# Nanobody mutations at a helical site on 4a-hydroxytetrahydrobiopterin dehydratase

The target is 4a-hydroxytetrahydrobiopterin dehydratase from Bacteroidia. Its binding site is a mostly helical surface where hydrophobic side chains lie among acidic and polar ones. The binder is a 120-residue nanobody (VHH).

Target sequence: MNILIDQGWSEIDSKLIKNYVLTNFVEAINFINLIAESAENMDHHPDLKLYNYKNVRITLTTHSSGRITDKDIDLAKQVDQIYESMK

Starting nanobody: QLQLVESGGGLVQAGGSMRLSCAASGTSTSAMHGWHRQAPGKQRELVARISNGLTPYDDSVKGRFTISRDNTKNTVYLQMNSLKVEDTAVYYCAAIVFPKGSGIPVYTYWGQGTQVTVSS

The two are predicted to dock like this:
């Protein structure tokens, strides 16, 4: 949890939330597609919002538990790794 | 594990063309390939990326550079046309990989780089 806060994640209403800015629309789509691959591999899926053409918001929670679980934390770390891999 | 080997760099006159190749070998399936470049004294920057159908380019190379992939040769190419002195850099091939298995983190593999020098 502390490392995620240091990386810019916020915990709000039992959800992990972070916004990313990509270089352009296509890179934002590529980012989302890489996240989708990670989510399928984990069988755990975030909410994804692409807005303002190159911004992506990721929201993570475990709906069956109504809280943040280790799956949310693990996927959040992978999303950060994906973002860094694209730089 | 994945290894990337760039080739095709060298000296070229401004206005000329050059094609870089990135041969991939190993057991990992890459999710996305890209070309990056690093000019002397500058940070490495993305030039182009290729995935399933999307090929974004840096604004400075749009219309001049084309990224492509030959899956039969497991090779990614960067065709560079209308070269400018500003394109002088070491060009690096990169591959983003998701190894098999639950919880396996994403990795980026990098080649060793190939020098491209554009003379006026």
């Amino acid at each position: 949890m502390n490392i995620l806060i240091d990386q810019g994640w916020s915990e709000i209403d039992s959800k992990l939330i972070k916004n990313y800015v990509l270089t352009n629309f296509v890179e934002a789509i590529n980012f989302i597609n890489l996240i989708a691959e990670s989510a399928e591999n984990m069988d755990h899926h975030p909410d994804l919002k692409l807005y303002n053409y190159k911004n992506v918001r990721i929201t993570l929670t475990t709906h069956s538990s109504g809280r943040i679980t280790d799956k949310d934390i693990d996927l959040a770390k992978q999303v950060d790794q994906i973002y860094e891999s694209m730089k | 594990q994945l290894q990337l080997v760039e080739s095709g760099g060298g000296l070229v006159q401004a206005g000329g063309s050059m094609r870089l190749s990135c041969a991939a070998s190993g057991t990992s399936t890459s999710a996305m390939h890209g070309w990056h470049r690093q000019a002397p004294g500058k940070q490495r920057e993305l030039v182009a990326r290729i995935s399933n159908g999307l090929t974004p380019y840096d604004d400075s190379v749009k219309g001049r550079f084309t990224i492509s992939r030959d899956n039969t040769k497991n090779t990614v190419y960067l065709q560079m046309n209308s070269l400018k002195v500003e394109d002088t850099a070491v060009y690096y091939c990169a591959a983003i990989v998701f190894p098999k298995g639950s919880g396996i983190p994403v990795y980026t593999y990098w080649g060793q780089g190939t020098q491209v020098t554009v003379s006026s």

Numbering runs sequentially along each chain and follows no antibody scheme. Target residues are labelled as such, and all others belong to the binder.

At the start, M32 in CDR1 rests against target N30 and L34. In CDR2, R49 forms a salt bridge with target E27 and a hydrogen bond to the backbone of target M86, S51 hydrogen-bonds to target N30, and L54 and P56 together cover target V26, E27, I29 and N30. In CDR3, I96 meets target S85, F98 lies across target L34, E37 and I82, and V106 sits on target Q81 and I82.

All structures and changes in binding described here come from computational prediction, with no laboratory measurement. Each candidate is built on and compared with the reference, meaning the best design so far.

## P56R + P105S

With P56R + P105S, computed binding goes down sharply, and the starting design remains the reference. P56 lies against target V26 and E27, whereas P105 in CDR3 only grazes target Q81. The candidate cannot be placed reliably, so its contacts are unknown. A long, charged arginine may fit poorly where the compact proline sits, although the two mutations are not separated.

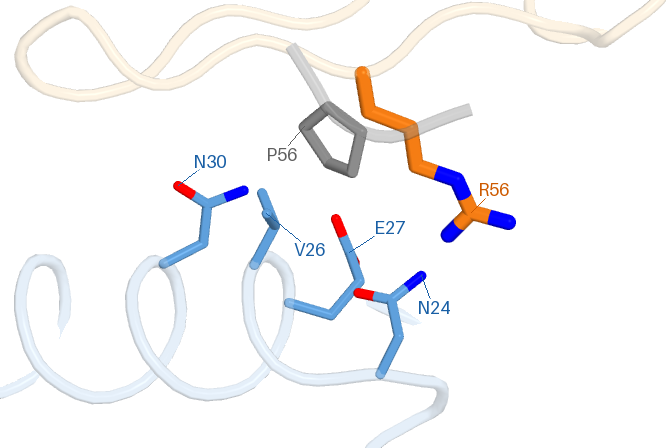
P56R beside target N24, V26, E27 and N30, with the old side chain in gray, the new one in orange and target residues in blue. Throughout, dashed lines are the polar contacts of just the one model drawn; only those that persist from model to model count as bonds in the text.

## A31L + I96N

A31L + I96N scores below the reference and is dropped. A31 in CDR1 has only marginal contact with target L34 and E37, while I96 leans on target S85. No dependable complex emerges for the candidate. Asparagine removes hydrophobic surface from CDR3, a plausible cost, but the larger leucine at 31 could also contribute.

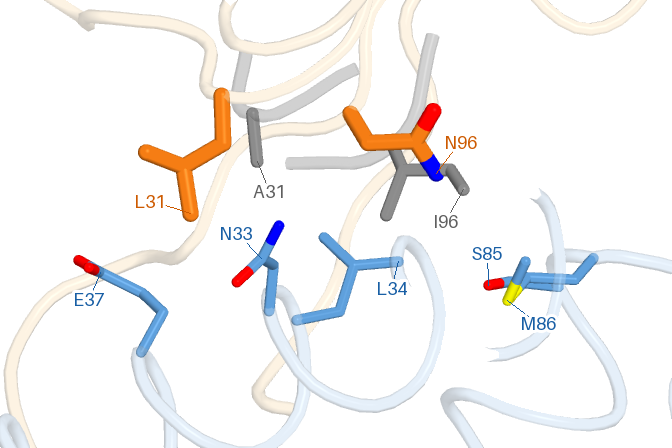
I96N and A31L with target N33, L34, E37, S85 and M86.

## L54T + S102P + P105L

The combination L54T + S102P + P105L is predicted to be deleterious and is not kept. Of the original residues, L54 is the most engaged, covering target V26, I29 and N30. S102 has no persistent partner, and P105 is peripheral. The new binding geometry is uncertain. Threonine may be too short and polar for the patch, and moving a proline within CDR3 could reshape that loop.

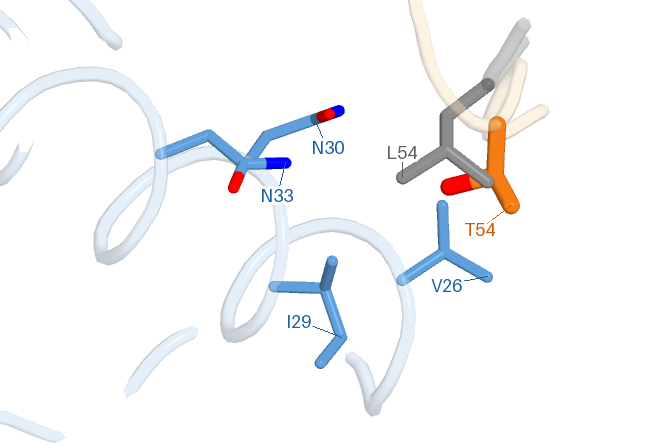
L54T with target V26, I29, N30 and N33.

## A31I + S51R

A31I + S51R is predicted to be neutral, so the reference stays. I31 makes fuller contact with target L34, while R51 trades the serine's hydrogen bond to target N30 for packing against target N33. Elsewhere, I96 reaches target M86 and T108 hydrogen-bonds to the backbone of target S85, but L54 leaves target I29 and N30. The gains and losses may cancel.

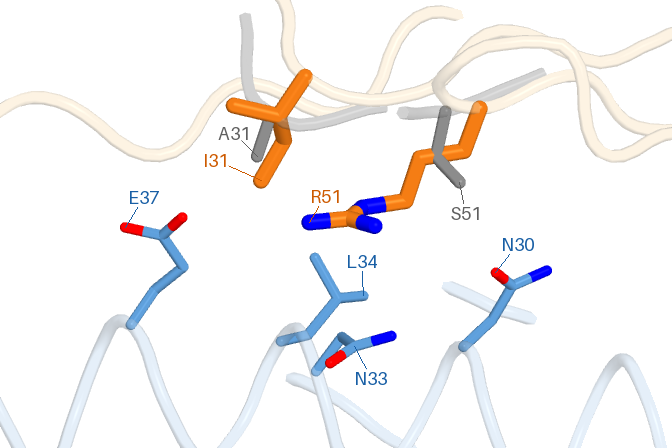
S51R and A31I near target N30, N33, L34 and E37.

## L54D

On its own, L54D scores far below the reference and is rejected. The leucine covers target V26, I29 and N30, and with aspartate the nanobody has no well-defined placement. The likely reason is that a carboxylate is costly to strip of water and gains little beside valine and isoleucine. Nearby target E27 may also repel it.

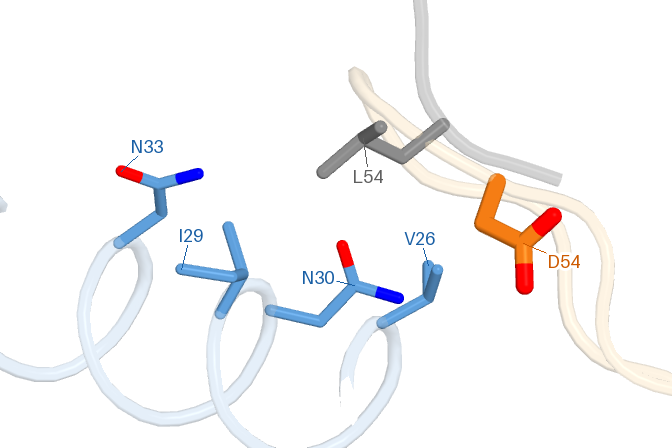
L54D alongside target V26, I29, N30 and N33.

## R49H + P105T

The modelled interface deteriorates severely with R49H + P105T, and neither mutation is retained. R49 links target E27 and M86, while P105 hardly engages the target. The candidate's contacts cannot be assigned. Histidine is shorter than arginine and mostly uncharged, so it probably cannot maintain that link, though its effect is not isolated.

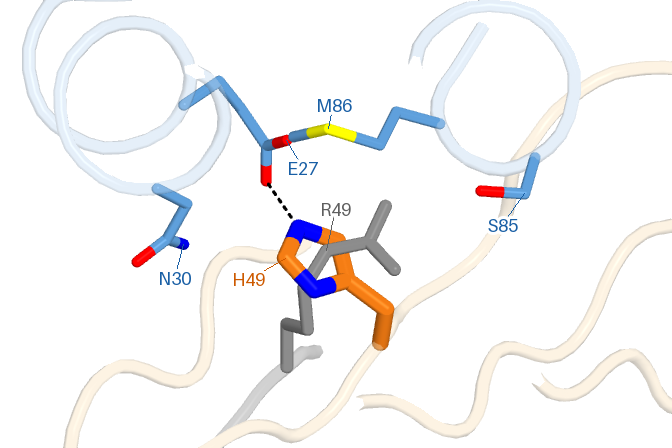
R49H with target E27, N30, S85 and M86.

## M32N + I96F

M32N + I96F is predicted to be strongly deleterious, leaving the reference unchanged. M32 normally lies on target N30 and L34, and I96 on target S85, but the prediction gives no trustworthy arrangement for their replacements. Asparagine may be a poor partner for the target leucine, and a rigid phenyl ring may crowd position 96. Either could account for the loss.

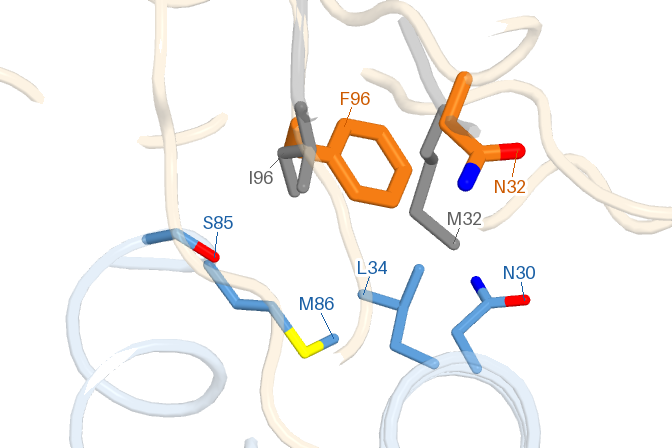
I96F and M32N, overlaid on the earlier design's pose, with target N30, L34, S85 and M86.

## P56K + P105M + V106Q

Computed binding goes down steeply for P56K + P105M + V106Q, which is discarded. The mutations replace the proline beside target V26 and E27, the peripheral P105, and the valine on target Q81 and I82. How the candidate would dock is unresolved. As with P56R, a positive charge near target E27 brings no evident benefit, and polar glutamine may suit target I82 less well than valine does.

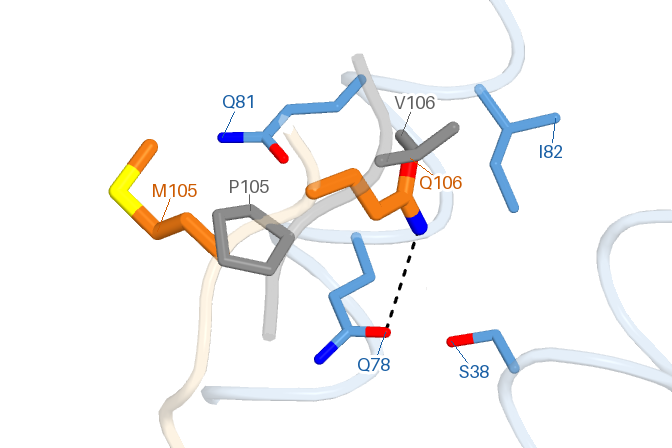
V106Q and P105M near target S38, Q78, Q81 and I82.

## Y57Q + F98M + T108S

Y57Q + F98M + T108S scores level with the reference and is not adopted. M98 covers target L34, E37 and I82 as phenylalanine does, suggesting that an aromatic ring is unnecessary here. Q57 in CDR2 loses a faint contact with target N24, and S108, like threonine, only brushes target S85. Elsewhere, I96 gains target M86 and L54 loses target N30.

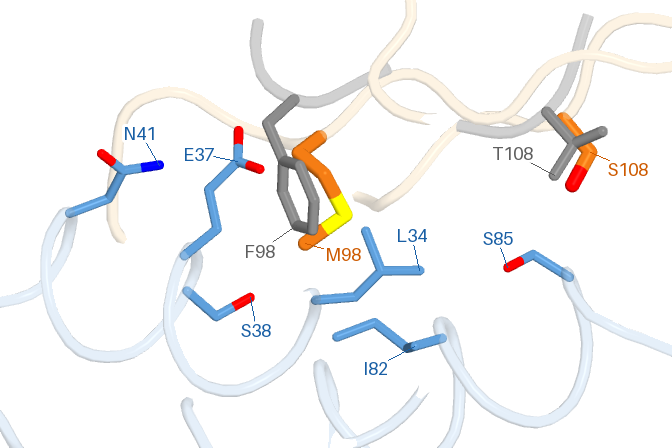
F98M and T108S with target L34, E37, S38, N41, I82 and S85.

## F98I + V106P

With F98I + V106P, computed binding goes up, and this candidate becomes the reference. I98 keeps target L34, E37 and I82 and adds target S38. P106 keeps target Q81 and I82 and adds target Q78. I96 also reaches target M86, although L54 slips off target V26 and N30.

Compact aliphatic side chains may let CDR3 settle more closely against the helices, and proline may stiffen the loop in a suitable shape. The gain belongs to the pair, since neither mutation is tested alone.

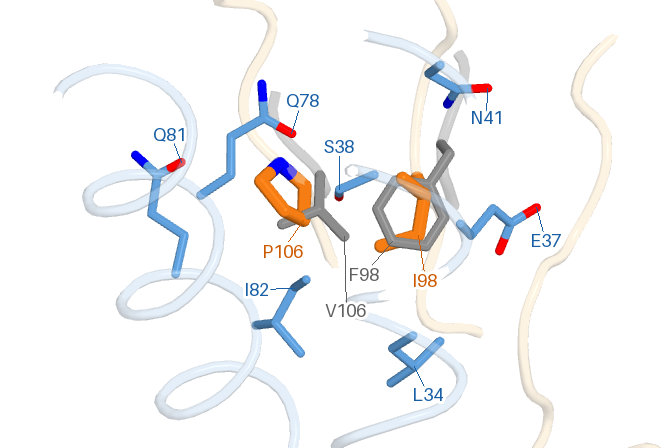
F98I and V106P with target L34, E37, S38, N41, Q78, Q81 and I82.

## M32A + I98R + K100N

M32A + I98R + K100N scores far below the new reference and is set aside. M32 and I98 both cover target L34, while K100 in CDR3 just reaches target N41. No reliable pose is available for comparison. Alanine would remove most of the methionine's packing surface, and arginine would bring a charge between target L34 and I82, which nearby target E37 may not compensate.

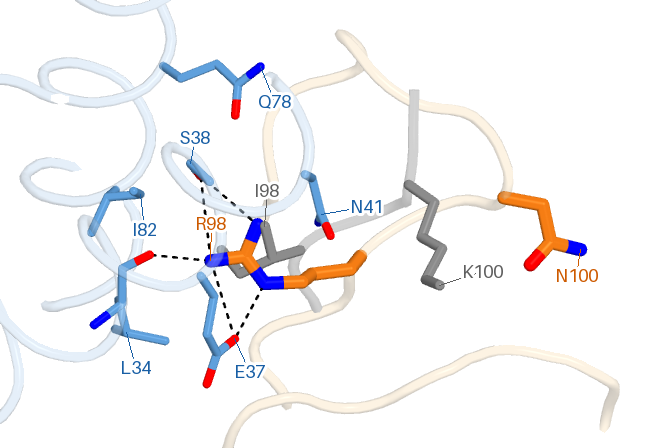
I98R and K100N near target L34, E37, S38, N41, Q78 and I82.

## T108D

T108D leaves computed binding essentially unchanged, and threonine stays. Aspartate sits more fully against target S85, which threonine only skims. This CDR3 position probably lies at the rim of the interface, where a charge can remain hydrated and closer contact adds little.

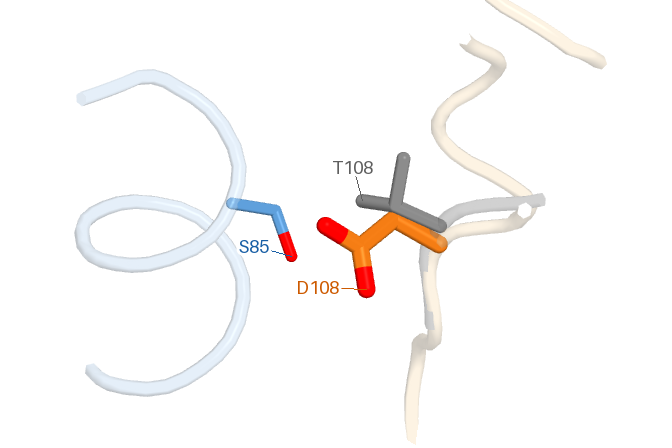
T108D beside target S85.

## I98M + S102T + P105N

The modelled interface deteriorates with I98M + S102T + P105N, so the reference holds. M98 retains target L34, E37 and I82 but loses target S38, and the backbone of P99 loses its hydrogen bond to target N41. T102 gives up a faint contact with target M42. There are gains too, including N105 against target Q81 and a hydrogen bond from T108 to the backbone of target S85. The fit around target S38 and N41 may matter more, though no single mutation can be blamed.

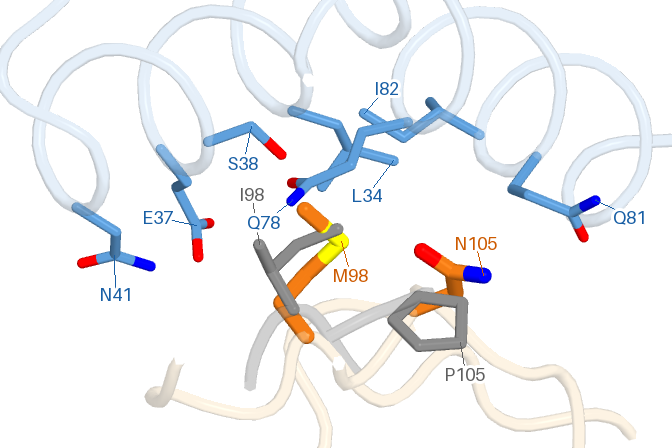
I98M and P105N with target L34, E37, S38, N41, Q78, Q81 and I82.

## R49E + L54W + S102Y

R49E + L54W + S102Y is predicted to be highly deleterious and is not carried forward. In the reference, R49 pairs with target E27, L54 rests on target I29, and S102 lies at the edge of target M42. The candidate finds no convincing placement. Repulsion between E49 and target E27 is a reasonable explanation, and the two bulky aromatic residues may add crowding.

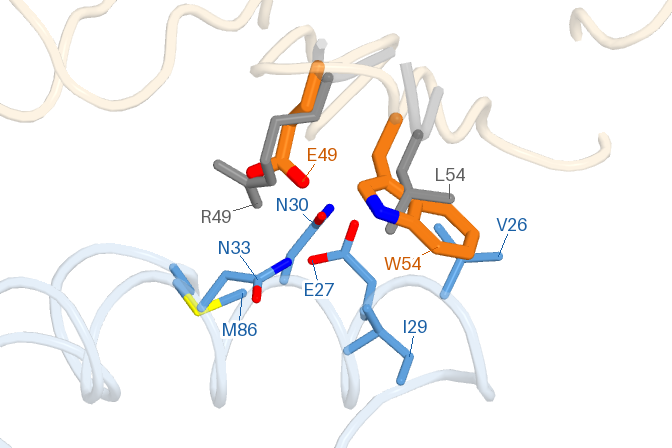
L54W and R49E near target V26, E27, I29, N30, N33 and M86.

## I96L

The single mutation I96L is predicted to be beneficial and joins F98I + V106P in the reference. Isoleucine contacts target L34, S85 and M86, and leucine keeps only the first two. Target N30 gains contact with L54 but loses both M32 and its hydrogen bond with S51. These contacts do not explain the gain. Leucine's different branching may simply fit with less strain.

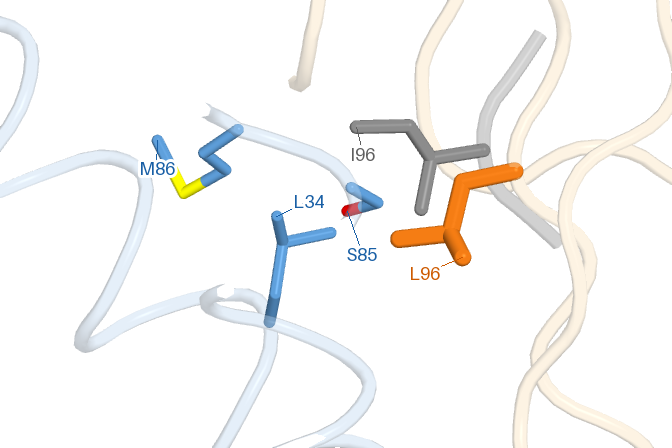
I96L with target L34, S85 and M86.

## R49W + P56Y

Computed binding goes down with R49W + P56Y, and both are dropped. W49 lies against target E27 and N30, without the arginine's salt bridge or its hydrogen bonds to the backbone of target S85 and M86. Y56 contacts target T23 in place of target V26 and E27. S51 regains its hydrogen bond to target N30, and M32 reaches target M86. The new contacts seem a poor substitute for the arginine's polar network, though the tyrosine may share the cost.

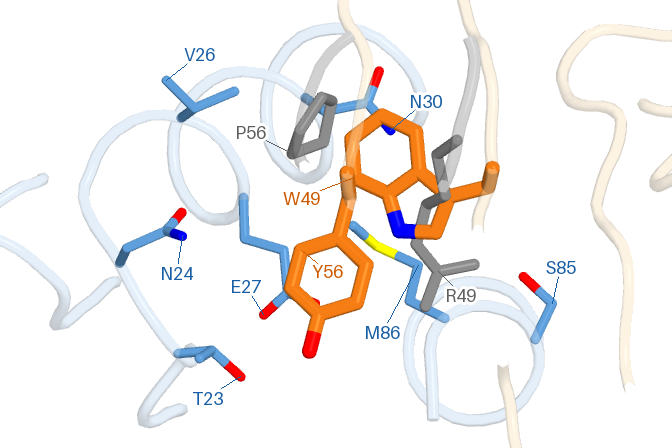
R49W and P56Y with target T23, N24, V26, E27, N30, S85 and M86.

## S51V + P56N + I104E

The modelled interface improves with S51V + P56N + I104E, and all three enter the reference. S51 by now has only slight contact with target N30 and L34, and valine packs against both. N56 gives up target V26, stays on target E27 and hydrogen-bonds to target N24 in a loop. E104 in CDR3 remains as marginal to target Q78 as isoleucine is. Meanwhile, M32 gains target S85 and M86, and L54 loses target N30.

Added nonpolar surface at 51 and a new hydrogen bond at 56 are both plausible sources of the gain, but their shares are unknown.

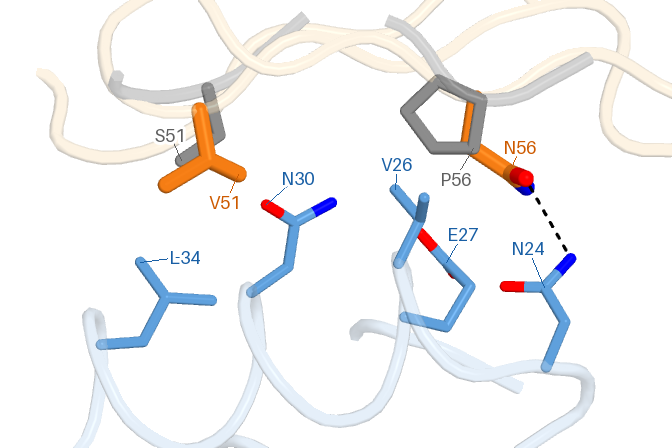
P56N and S51V near target N24, V26, E27, N30 and L34.

## A31V + V51I + L54I

A31V + V51I + L54I scores below the reference and is not kept. V31 moves onto target L34, but I51 loses that residue and keeps only target N30. Where leucine covers target V26 and I29, I54 merely brushes target V26 and N30. All three mutations preserve hydrophobic character, so side-chain size and branching probably matter on this helix.

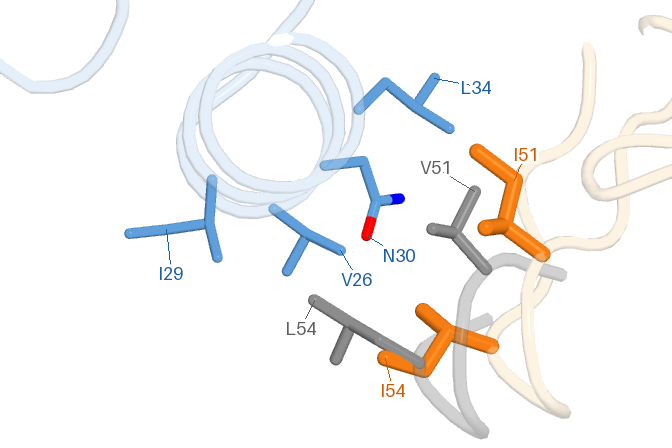
V51I and L54I with target V26, I29, N30 and L34.

## A31V + R49M + P106S

With A31V + R49M + P106S, computed binding goes down by a wide margin, and the reference stands. M49 still touches target M86 but loses the hydrogen bond to its backbone and the salt bridge with target E27. S106 exchanges the proline's packing against target Q78, Q81 and I82 for hydrogen bonds to the two glutamines. V31 lies against target L34 and E37. The added contacts apparently cannot make up for losing the charge pair, the proline's packing, or both.

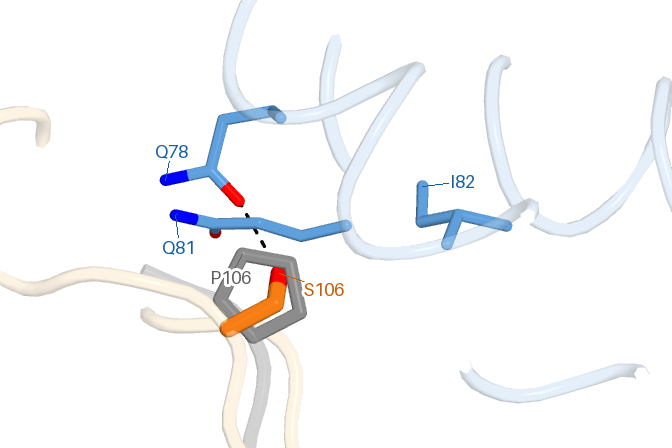
P106S beside target Q78, Q81 and I82.

## S51V + P56N + I96L + F98I + I104E + V106P

The best design overall carries S51V + P56N + I96L + F98I + I104E + V106P. It scores far above the starting nanobody, and its interface is predicted with confidence.

Final sequence: QLQLVESGGGLVQAGGSMRLSCAASGTSTSAMHGWHRQAPGKQRELVARIVNGLTNYDDSVKGRFTISRDNTKNTVYLQMNSLKVEDTAVYYCAALVIPKGSGEPPYTYWGQGTQVTVSS

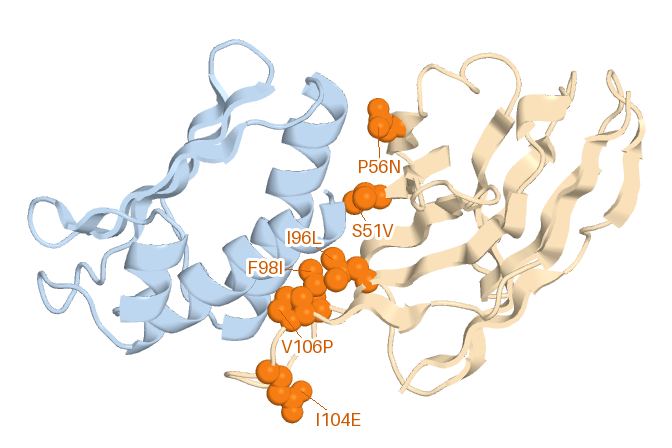
The whole final complex, with the target in pale blue, the binder in pale orange and side chains that differ from the start as orange spheres.

## What the target wants from a binder

The predictions favor aliphatic coverage of target L34 and its surroundings, supplied by M32, V51, L96 and I98. P106 extends that coverage to target Q78, Q81 and I82, and L54 covers target V26 and I29. Shape appears to count along with hydrophobicity. Leucine over isoleucine at 96 is the one gain traced to a single mutation, while V51, I98 and P106 are supported only in combinations.

Around this core, the predictions favor arginine at 49, bridging target E27 and the backbone of target M86. Every candidate that replaces it scores lower, although each also carries other mutations. A small neutral amide at 56 can hydrogen-bond to target N24, and the backbone of P99 does the same with target N41, on which K100 also rests. Positions 104 and 108 tolerate acidic side chains.

The clearest thing to avoid is aspartate at 54. Combined mutations also argue against other replacements of L54, small or polar residues at 32, basic or aromatic residues at 56, asparagine or phenylalanine at 96, arginine at 98, and polar residues at 106. Extra contacts at the rim do not reliably raise computed binding, so the predictions favor preserving the salt bridge and refining the fit of the hydrophobic core.